User: The target is a YdhG-like domain-containing protein from Actinomycetota, possibly just one domain of it, and the binder is a nanobody.

Target sequence: MLDSPQAYLDAAPDAGRPWLEEFWAHVHDRCPGLELTMFRSTPMFKFADSYLKGYVMMTAAKAHFSVHAIDFDLVQQTREEIPGAFGGKGSVSVKYANEAAKPVLRAFVDEVLTRRGMI

Starting nanobody: QVQLVESGGGLVQPGGSLRLSCAASGFYFPLYAMNWVRQPPGKGLEWVSAISGSGGSTYYADSVEGRFTIIRDNDKKMVYLQMTSLKTEDTAVYYCARVLLQTKKNVGKNVDPEGQGTQVTVSS

The predicted pose of the binder on its target:
């Protein structure tokens, strides 16, 4: 069981670890007071005491990186902006080779933070 | 493999100065706040200082503020503790420690050293 953000990072696929590092650093740079805590074995930047009030979360699967949020309209728009992106209602997923996706995903993270008053 | 290697300790007289170094390897250095903690003889760990991953924020224990300066170099993966106006009560083994994404409210909490430390002895 992964019980800390460090454990999650250590267990991440080699291709995904730099993506987690970059995006976690990005969120922390934009919002230094926002803690990264575990929610159901996954690290989450939760904006209030409940994940239902907003969050941003990054996951590194074997073959792809995902950014998760409950701002579903923004998730859909972002997925449509990135060639080759996929994912579910609350996620934007890209293959690790798609480095060109990073600036768009960073802008997505920034917009989620802005809408929730975090920056 | 994570490594933190402290150096630069030694024997100095009260009022003297030392600069401690901590060389880091095996992890993405900018993601971690770096901390100095110390263990005086026969006592537990005491938090001394912290610097944010970017270097933009520094924090000091009351007992060292104004005398110690924490500095980091992310390109070289180094953190330093510049100590001046040393007192006999500064005698301790000094350790650096990393804290993932440390926030202001968690400063000084749950800081676990990973290296061997470097001995600072302040004595006449």
């Amino acid at each position: 069981m992964l019980d800390s953000p460090q454990a999650y990072l250590d267990a991440a696929p080699d291709a995904g670890r730099p993506w987690l590092e970059e995006f976690w650093a990005h969120v922390h740079d934009r919002c230094p007071g926002l803690e990264l805590t575990m929610f159901r074995s996954t690290p989450m930047f939760k904006f209030a005491d409940s994940y239902l009030k907003g969050y941003v979360m990054m996951t590194a699967a074997k073959a792809h990186f995902s950014v998760h949020a409950i701002d579903f309209d923004l998730v859909q728009q972002t997925r449509e902006e990135i060639p080759g992106a996929f994912g579910g209602k609350g996620s934007v997923s890209v293959k690790y080779a798609n480095e060109a996706a990073k600036p768009v995903l960073r802008a997505f993270v920034d917009e989620v933070l802005t809408r929730r008053g975090m920056i | 493999q994570v490594q933190l290697v402290e150096s630069g300790g030694g024997l100095v007289q009260p009022g003297g100065s030392l600069r401690l170094s901590c060389a880091a390897s095996g992890f993405y250095f900018p993601l971690y706040a770096m901390n100095w903690v110390r263990q005086p003889p026969g006592k537990g760990l005491e938090w001394v200082s912290a610097i944010s991953g970017s270097g933009g924020s520094t924090y000091y224990a009351d007992s060292v503020e104004g005398r110690f300066t924490i500095i980091r170099d992310n390109d070289k993966k180094m953190v330093y503790l510049q100590m001046t106006s040393l007192k006999t009560e500064d005698t301790a083994v000094y350790y650096c420690a990393r804290v993932l994404l440390q926030t202001k409210k968690n400063v000084g909490k749950n800081v676990d050293p990973e290296g061997q430390g470097t001995q600072v002895t302040v004595s006449s």

Where does the nanobody sit?

Advisor: It sits against a helical surface and an adjoining loop. Binder Tyr28 lies against target Glu21, and binder Leu31 against Glu21, Trp24 and Ala25. Binder Tyr32 hydrogen-bonds to target Gln6, while binder Leu100 covers Pro5 and Gln6. Binder Leu101 meets target Trp24, His28 and Leu36, and binder Thr103 rests on the loop at Gly33 and Glu35. Numbering is sequential along each chain and follows no antibody scheme.

All structures and effects here are computed, not measured, with each outcome drawn from a comparison of predicted interfaces.

User: What does p.Tyr32Phe do in the first round?

Advisor: The variant is predicted to bind far more weakly than the start. Binder Tyr32 both leans on target Gln6 and hydrogen-bonds to it, whereas with phenylalanine the nanobody cannot be placed reliably. The two side chains differ only by a hydroxyl, which suggests that this polar group matters. The start remains the running best.

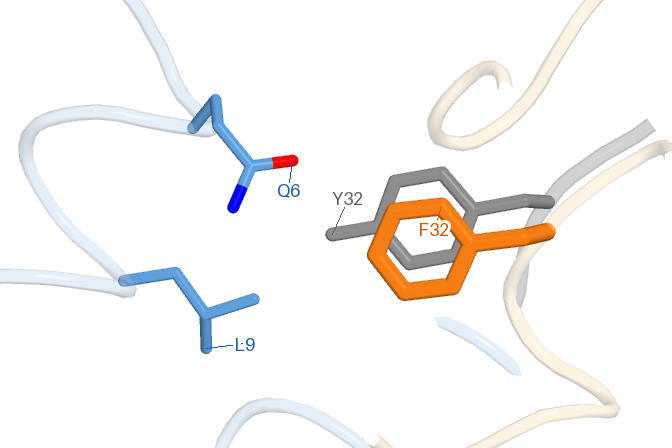
The p.Tyr32Phe replacement, with the old side chain in gray, the new one in orange, and target Gln6 and Leu9 in blue. Each close-up shows one of several predicted models, with close polar atoms joined by dashes; the discussion ignores those that don't recur across predictions.

User: What about p.Ser54Asn?

Advisor: This design is predicted to bind more tightly and becomes the running best. Binder Ser54 has no consistent partner on the target, but Asn54 forms a hydrogen bond to target Asp29. Asparagine is longer, so its amide can probably donate to a carboxylate beyond serine's reach.

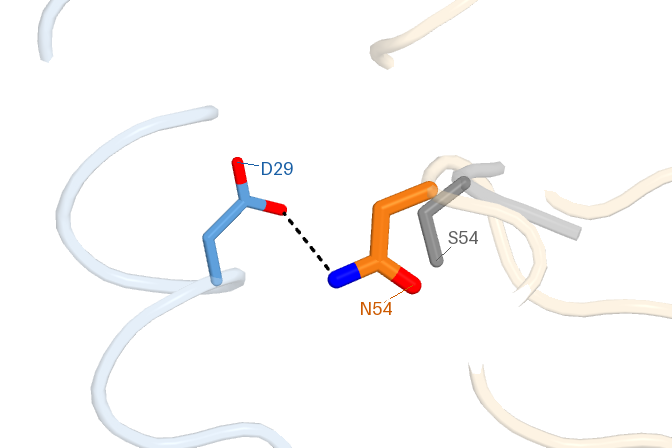
The p.Ser54Asn replacement beside target Asp29.

User: With Asn54 in place, how does p.Leu100Pro fare?

Advisor: It is predicted to bind much more weakly and is dropped. Binder Leu100 lies over target Pro5 and Gln6, and the proline variant has no dependable binding arrangement. Proline shortens the side chain's reach and constrains the backbone, either of which could be responsible.

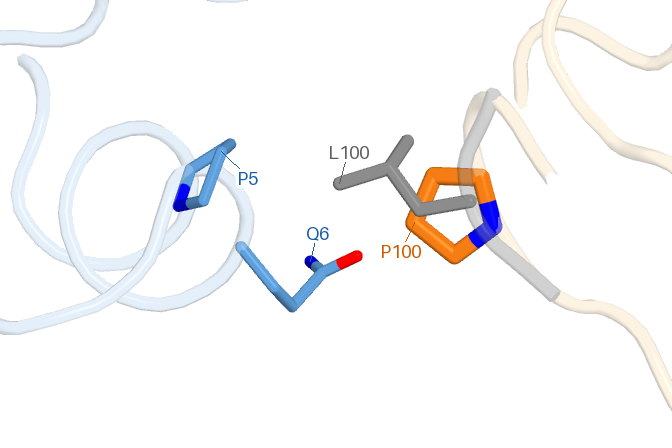
The p.Leu100Pro replacement with target Pro5 and Gln6.

User: And p.Leu101Ser?

Advisor: Predicted binding is about the same, so the running best keeps leucine. Binder Leu101 touches target Trp24, His28 and Leu36. Serine retains only Leu36, but adds a hydrogen bond to its backbone. Meanwhile, binder Leu100 gains contact with target Trp24, and binder Asn54 settles against target Asp29. These gains may offset the lost nonpolar surface.

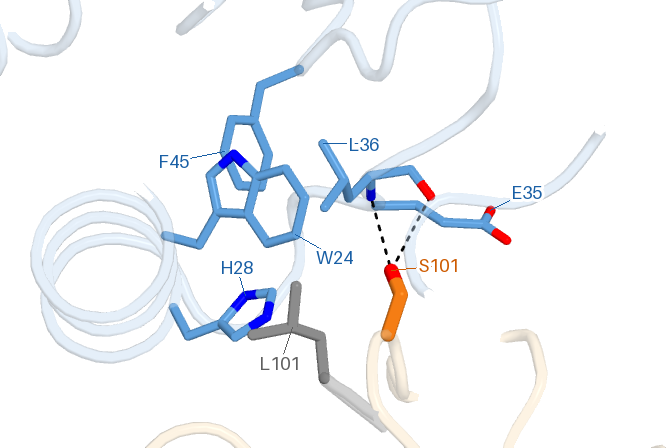
The p.Leu101Ser replacement among target Trp24, His28, Glu35, Leu36 and Phe45.

User: What happens with p.Leu100Thr?

Advisor: The nanobody is predicted to bind far more weakly, and leucine stays. Where binder Leu100 covers target Pro5 and Gln6, threonine leaves the whole docking uncertain. It is shorter, more polar and branched close to the backbone, so it may cover that patch poorly.

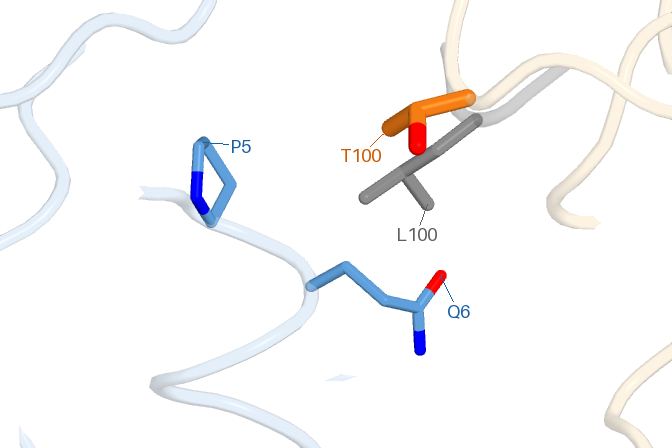
The p.Leu100Thr variant laid onto the earlier design's pose, with target Pro5 and Gln6.

User: How does p.Leu31Phe compare with the running best?

Advisor: It is predicted to bind much more weakly and is set aside. Binder Leu31 fits against target Glu21, Trp24 and Ala25, but no trustworthy complex emerges with phenylalanine. Both residues are hydrophobic, so the likely difficulty is fitting a larger, rigid ring against this helix.

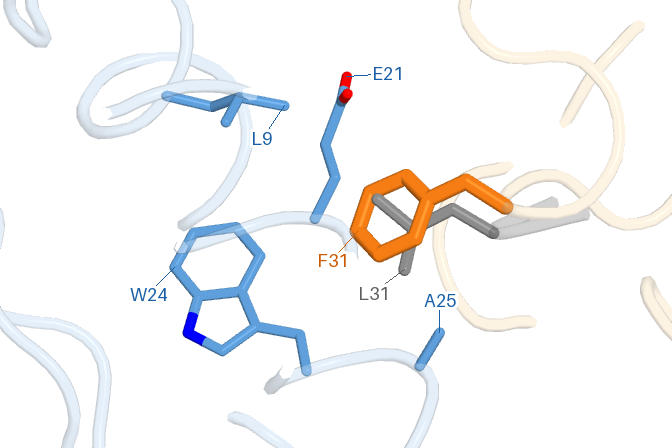
The p.Leu31Phe replacement with target Leu9, Glu21, Trp24 and Ala25.

User: And p.Leu31Gly at the same position?

Advisor: This variant is predicted to bind more weakly, so leucine is retained. Glycine only grazes target Glu21 and Ala25, loses Trp24, and the nanobody shifts. Binder Tyr32 transfers its hydrogen bond and packing from target Gln6 to Glu21, binder Leu100 leaves target Pro5, and binder Tyr28 picks up target Glu22. The leucine side chain thus seems to help hold the surrounding interface in register.

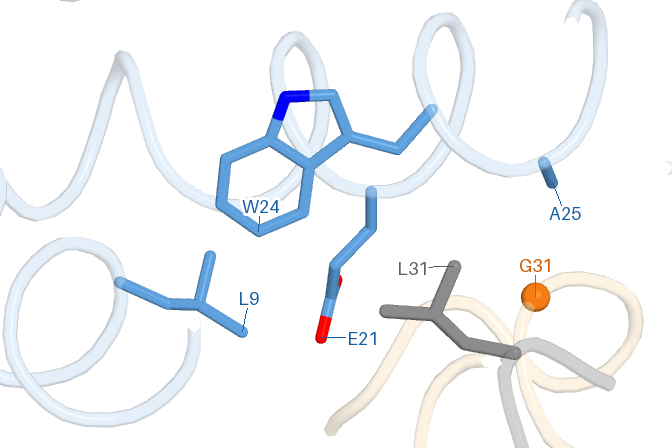
Target Leu9, Glu21, Trp24 and Ala25 around the p.Leu31Gly replacement.

User: What comes of p.Leu101Glu?

Advisor: The design is predicted to bind far more weakly and is not kept. Leucine's contacts with target Trp24, His28 and Leu36 give way to a complex too uncertain to interpret. A plausible reason is the cost of stripping water from a charged carboxylate in a largely nonpolar setting.

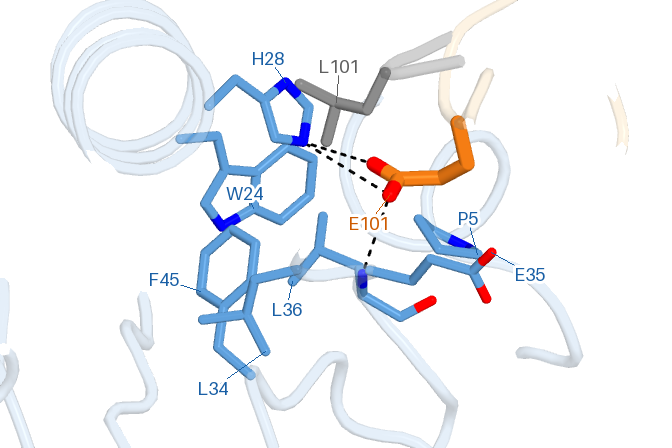
The p.Leu101Glu replacement amid target residues including Trp24, His28, Glu35 and Leu36.

User: What does the round with p.Gln102His show?

Advisor: Histidine is predicted to make the nanobody bind more weakly, so glutamine stays. Binder Gln102 just brushes target His28, while His102 hydrogen-bonds to it through the binder's backbone. The contacts do not explain the decline, and they show that an added hydrogen bond need not improve a design.

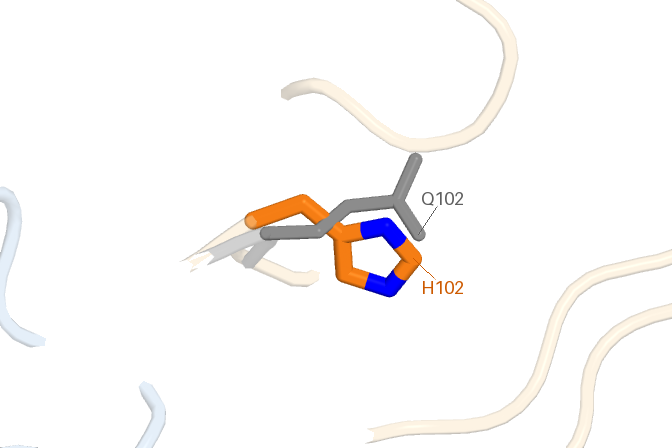
The p.Gln102His replacement, with no target residue near enough to draw.

User: How about p.Leu100His?

Advisor: It is predicted to bind much more weakly, leaving the running best unchanged. Leucine's fit over target Pro5 and Gln6 is replaced by no reliable placement at all. Since proline, threonine and histidine all fare badly, the position appears to need leucine's combination of reach, shape and nonpolar character.

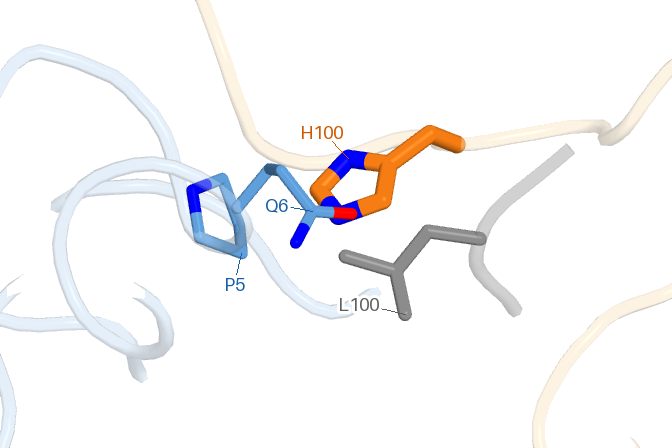
The p.Leu100His variant superimposed on the earlier design's pose, beside target Pro5 and Gln6.

User: What is the effect of p.Gly56Arg?

Advisor: The variant is predicted to bind more tightly, and the running best now carries p.Ser54Asn/p.Gly56Arg. Neither glycine nor arginine makes a lasting contact with the target, so the contacts offer no explanation. Longer-range attraction to the target's acidic residues or a less flexible binder loop is possible, but both are conjecture.

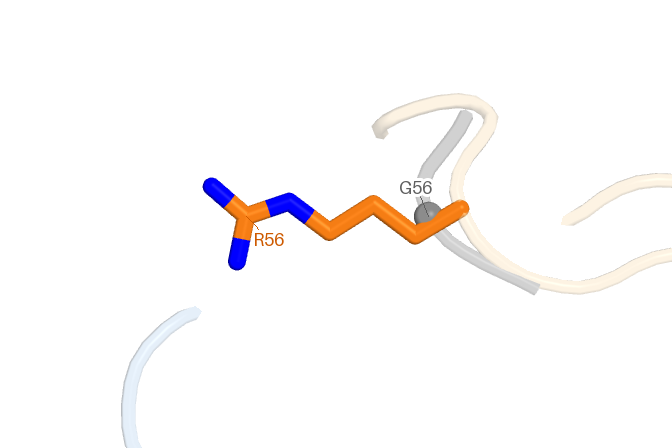
The p.Gly56Arg replacement, with no target residue close enough to appear.

User: On that background, what does p.Leu31Val do?

Advisor: It is predicted to bind far more weakly and is discarded. Valine still meets target Trp24 and Ala25 but lacks leucine's contact with Glu21. Elsewhere, binder Tyr28 gains target Glu22, and binder Asn106 loses a hydrogen bond that it makes to target Glu35 in the running best. Together with phenylalanine and glycine, this points to a need for leucine's particular shape, although size alone does not explain how steep valine's drop is.

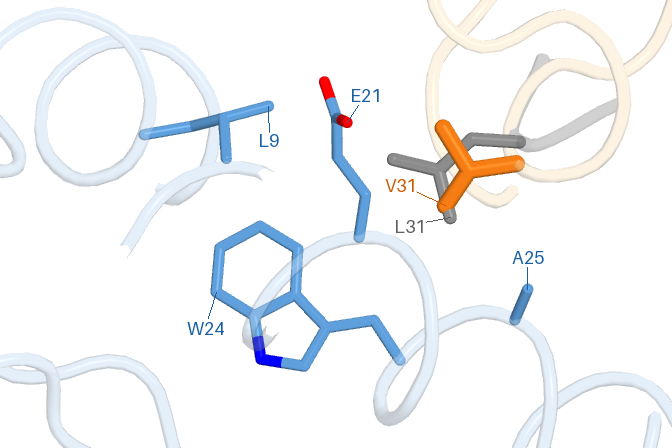
The p.Leu31Val replacement near target Leu9, Glu21, Trp24 and Ala25.

User: And p.Tyr28His?

Advisor: The nanobody is predicted to bind about as tightly as before, and tyrosine is kept. Either ring at binder position 28 rests against target Glu21. That contact apparently tolerates a smaller, more polar ring.

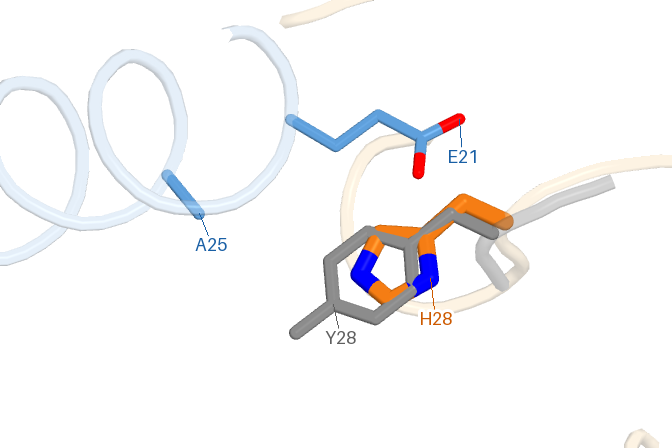
The p.Tyr28His replacement with target Glu21 and Ala25.

User: What does p.Tyr32Phe do now that Asn54 and Arg56 are present?

Advisor: Once again the variant is predicted to bind much more weakly, and it is not carried forward. Binder Tyr32 hydrogen-bonds to target Gln6 and lies close against it, whereas Phe32 makes only glancing contact. Seeing this on two backgrounds strengthens the inference that the hydroxyl anchors the ring to the target's amide.

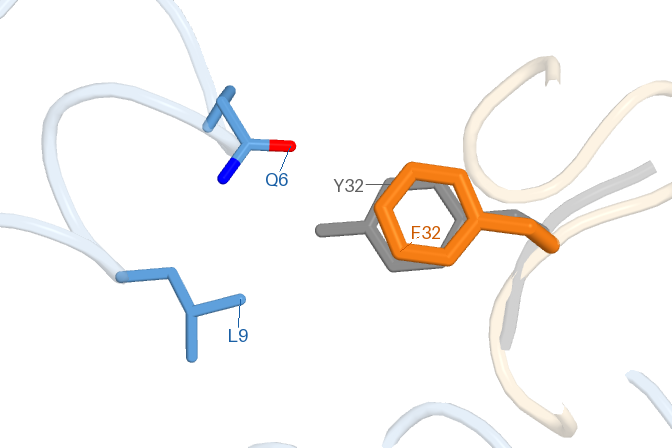
The p.Tyr32Phe replacement alongside target Gln6 and Leu9.

User: How does p.Leu101Thr turn out?

Advisor: It is predicted to bind far more weakly, so leucine remains. Threonine touches target Pro5 instead of Trp24, His28 and Leu36, while binder Leu100 gains contact with target Trp24. Unlike serine, it makes no hydrogen bond to the backbone of target Leu36. Its extra methyl group may prevent that arrangement, though the serine variant also differs in lacking binder Arg56.

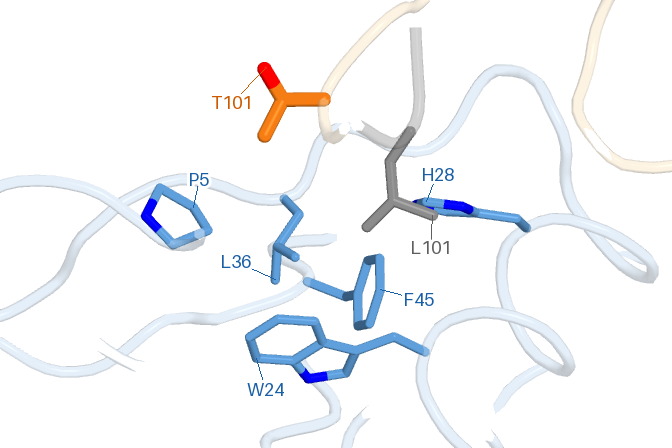
The p.Leu101Thr replacement among target Pro5, Trp24, His28, Leu36 and Phe45.

User: What about p.Thr103Val?

Advisor: Predicted binding is essentially unchanged, and threonine stays. In the running best, binder Thr103 lies against target Glu35, while the similarly shaped valine lies against Gly33. Binder Asn54 gains packing with target Asp29, and binder Asn106 loses its hydrogen bond to target Glu35. The threonine hydroxyl seems dispensable here.

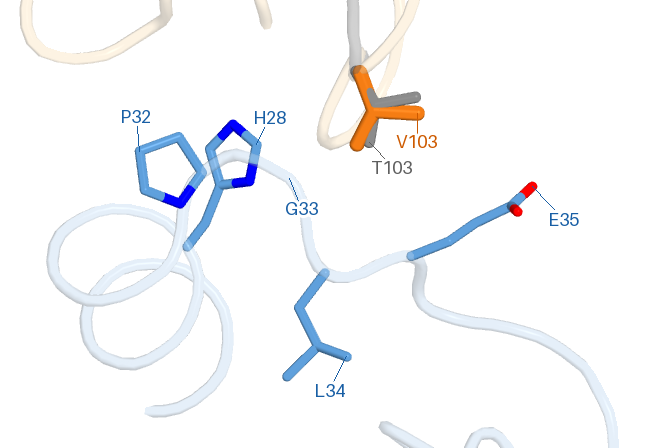
The p.Thr103Val replacement beside target His28 and the loop from Pro32 to Glu35.

User: And p.Leu101His?

Advisor: This design is predicted to bind much more weakly and is dropped. Leucine nestles among target Trp24, His28 and Leu36, but histidine yields no credible docking. Its polar ring may be able to copy neither leucine's nonpolar fit nor serine's compact hydrogen bond.

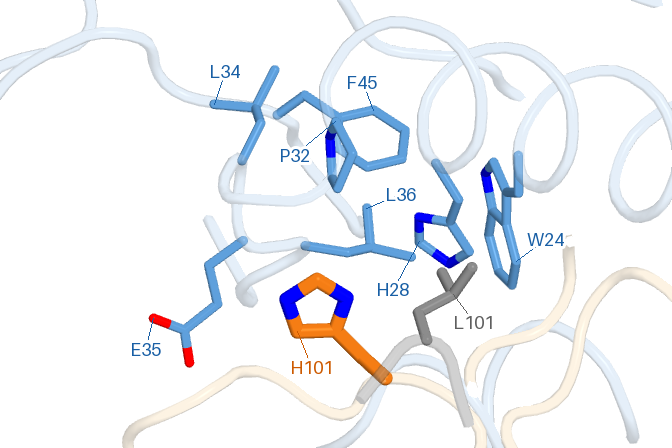
The p.Leu101His replacement with target residues including Trp24, His28, Leu36 and Phe45.

User: What does p.Lys104Pro do?

Advisor: The variant is predicted to bind far more tightly and becomes the running best. Binder Lys104 has no stable target contact, while proline lightly brushes target Pro32 and Gly33. The hydrogen bond from binder Asn106 to target Glu35 is lost. Such faint new contacts hardly account for the gain. Proline may instead hold the binder loop in a shape suited to the site.

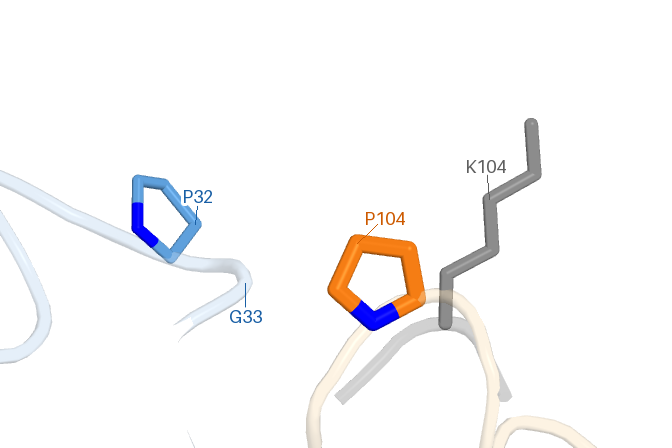
The p.Lys104Pro replacement next to target Pro32 and Gly33.

User: Which design is best overall?

Advisor: The one carrying p.Ser54Asn/p.Gly56Arg/p.Lys104Pro, which is predicted to bind far more tightly than the start and has a confidently modelled interface.

Its sequence: QVQLVESGGGLVQPGGSLRLSCAASGFYFPLYAMNWVRQPPGKGLEWVSAISGNGRSTYYADSVEGRFTIIRDNDKKMVYLQMTSLKTEDTAVYYCARVLLQTPKNVGKNVDPEGQGTQVTVSS

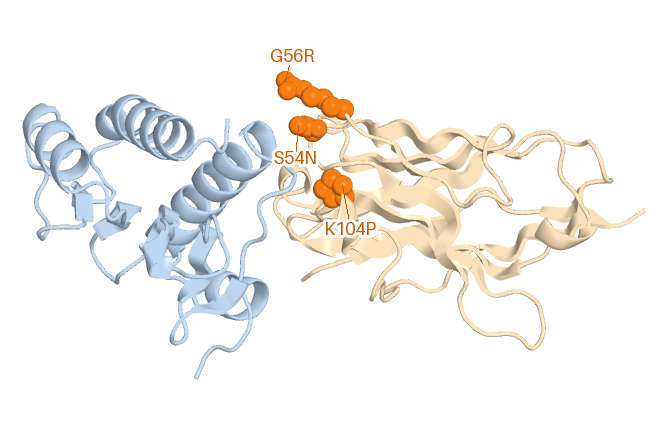
The whole final complex, with the target in pale blue, the binder in pale orange, and side chains that differ from the start as orange spheres.

User: What does this target want from a binder?

Advisor: The predictions favor a closely fitted core of binder leucines: Leu31 against target Glu21, Trp24 and Ala25, Leu100 over target Pro5 and Gln6, and Leu101 among target Trp24, His28 and Leu36. They also favor hydrogen bonds from binder Tyr32 to target Gln6 and from binder Asn54 to target Asp29. Binder Gln102, whose backbone bonds to target His28 in the final design, is preferred to histidine. Arginine at binder position 56 and proline at 104 help despite little or no direct contact.

There is some latitude in the binder for histidine at 28, valine at 103 and serine at 101. The predictions argue against removing the Tyr32 hydroxyl, and against phenylalanine, valine or glycine at 31, proline, threonine or histidine at 100, and glutamate, threonine or histidine at 101.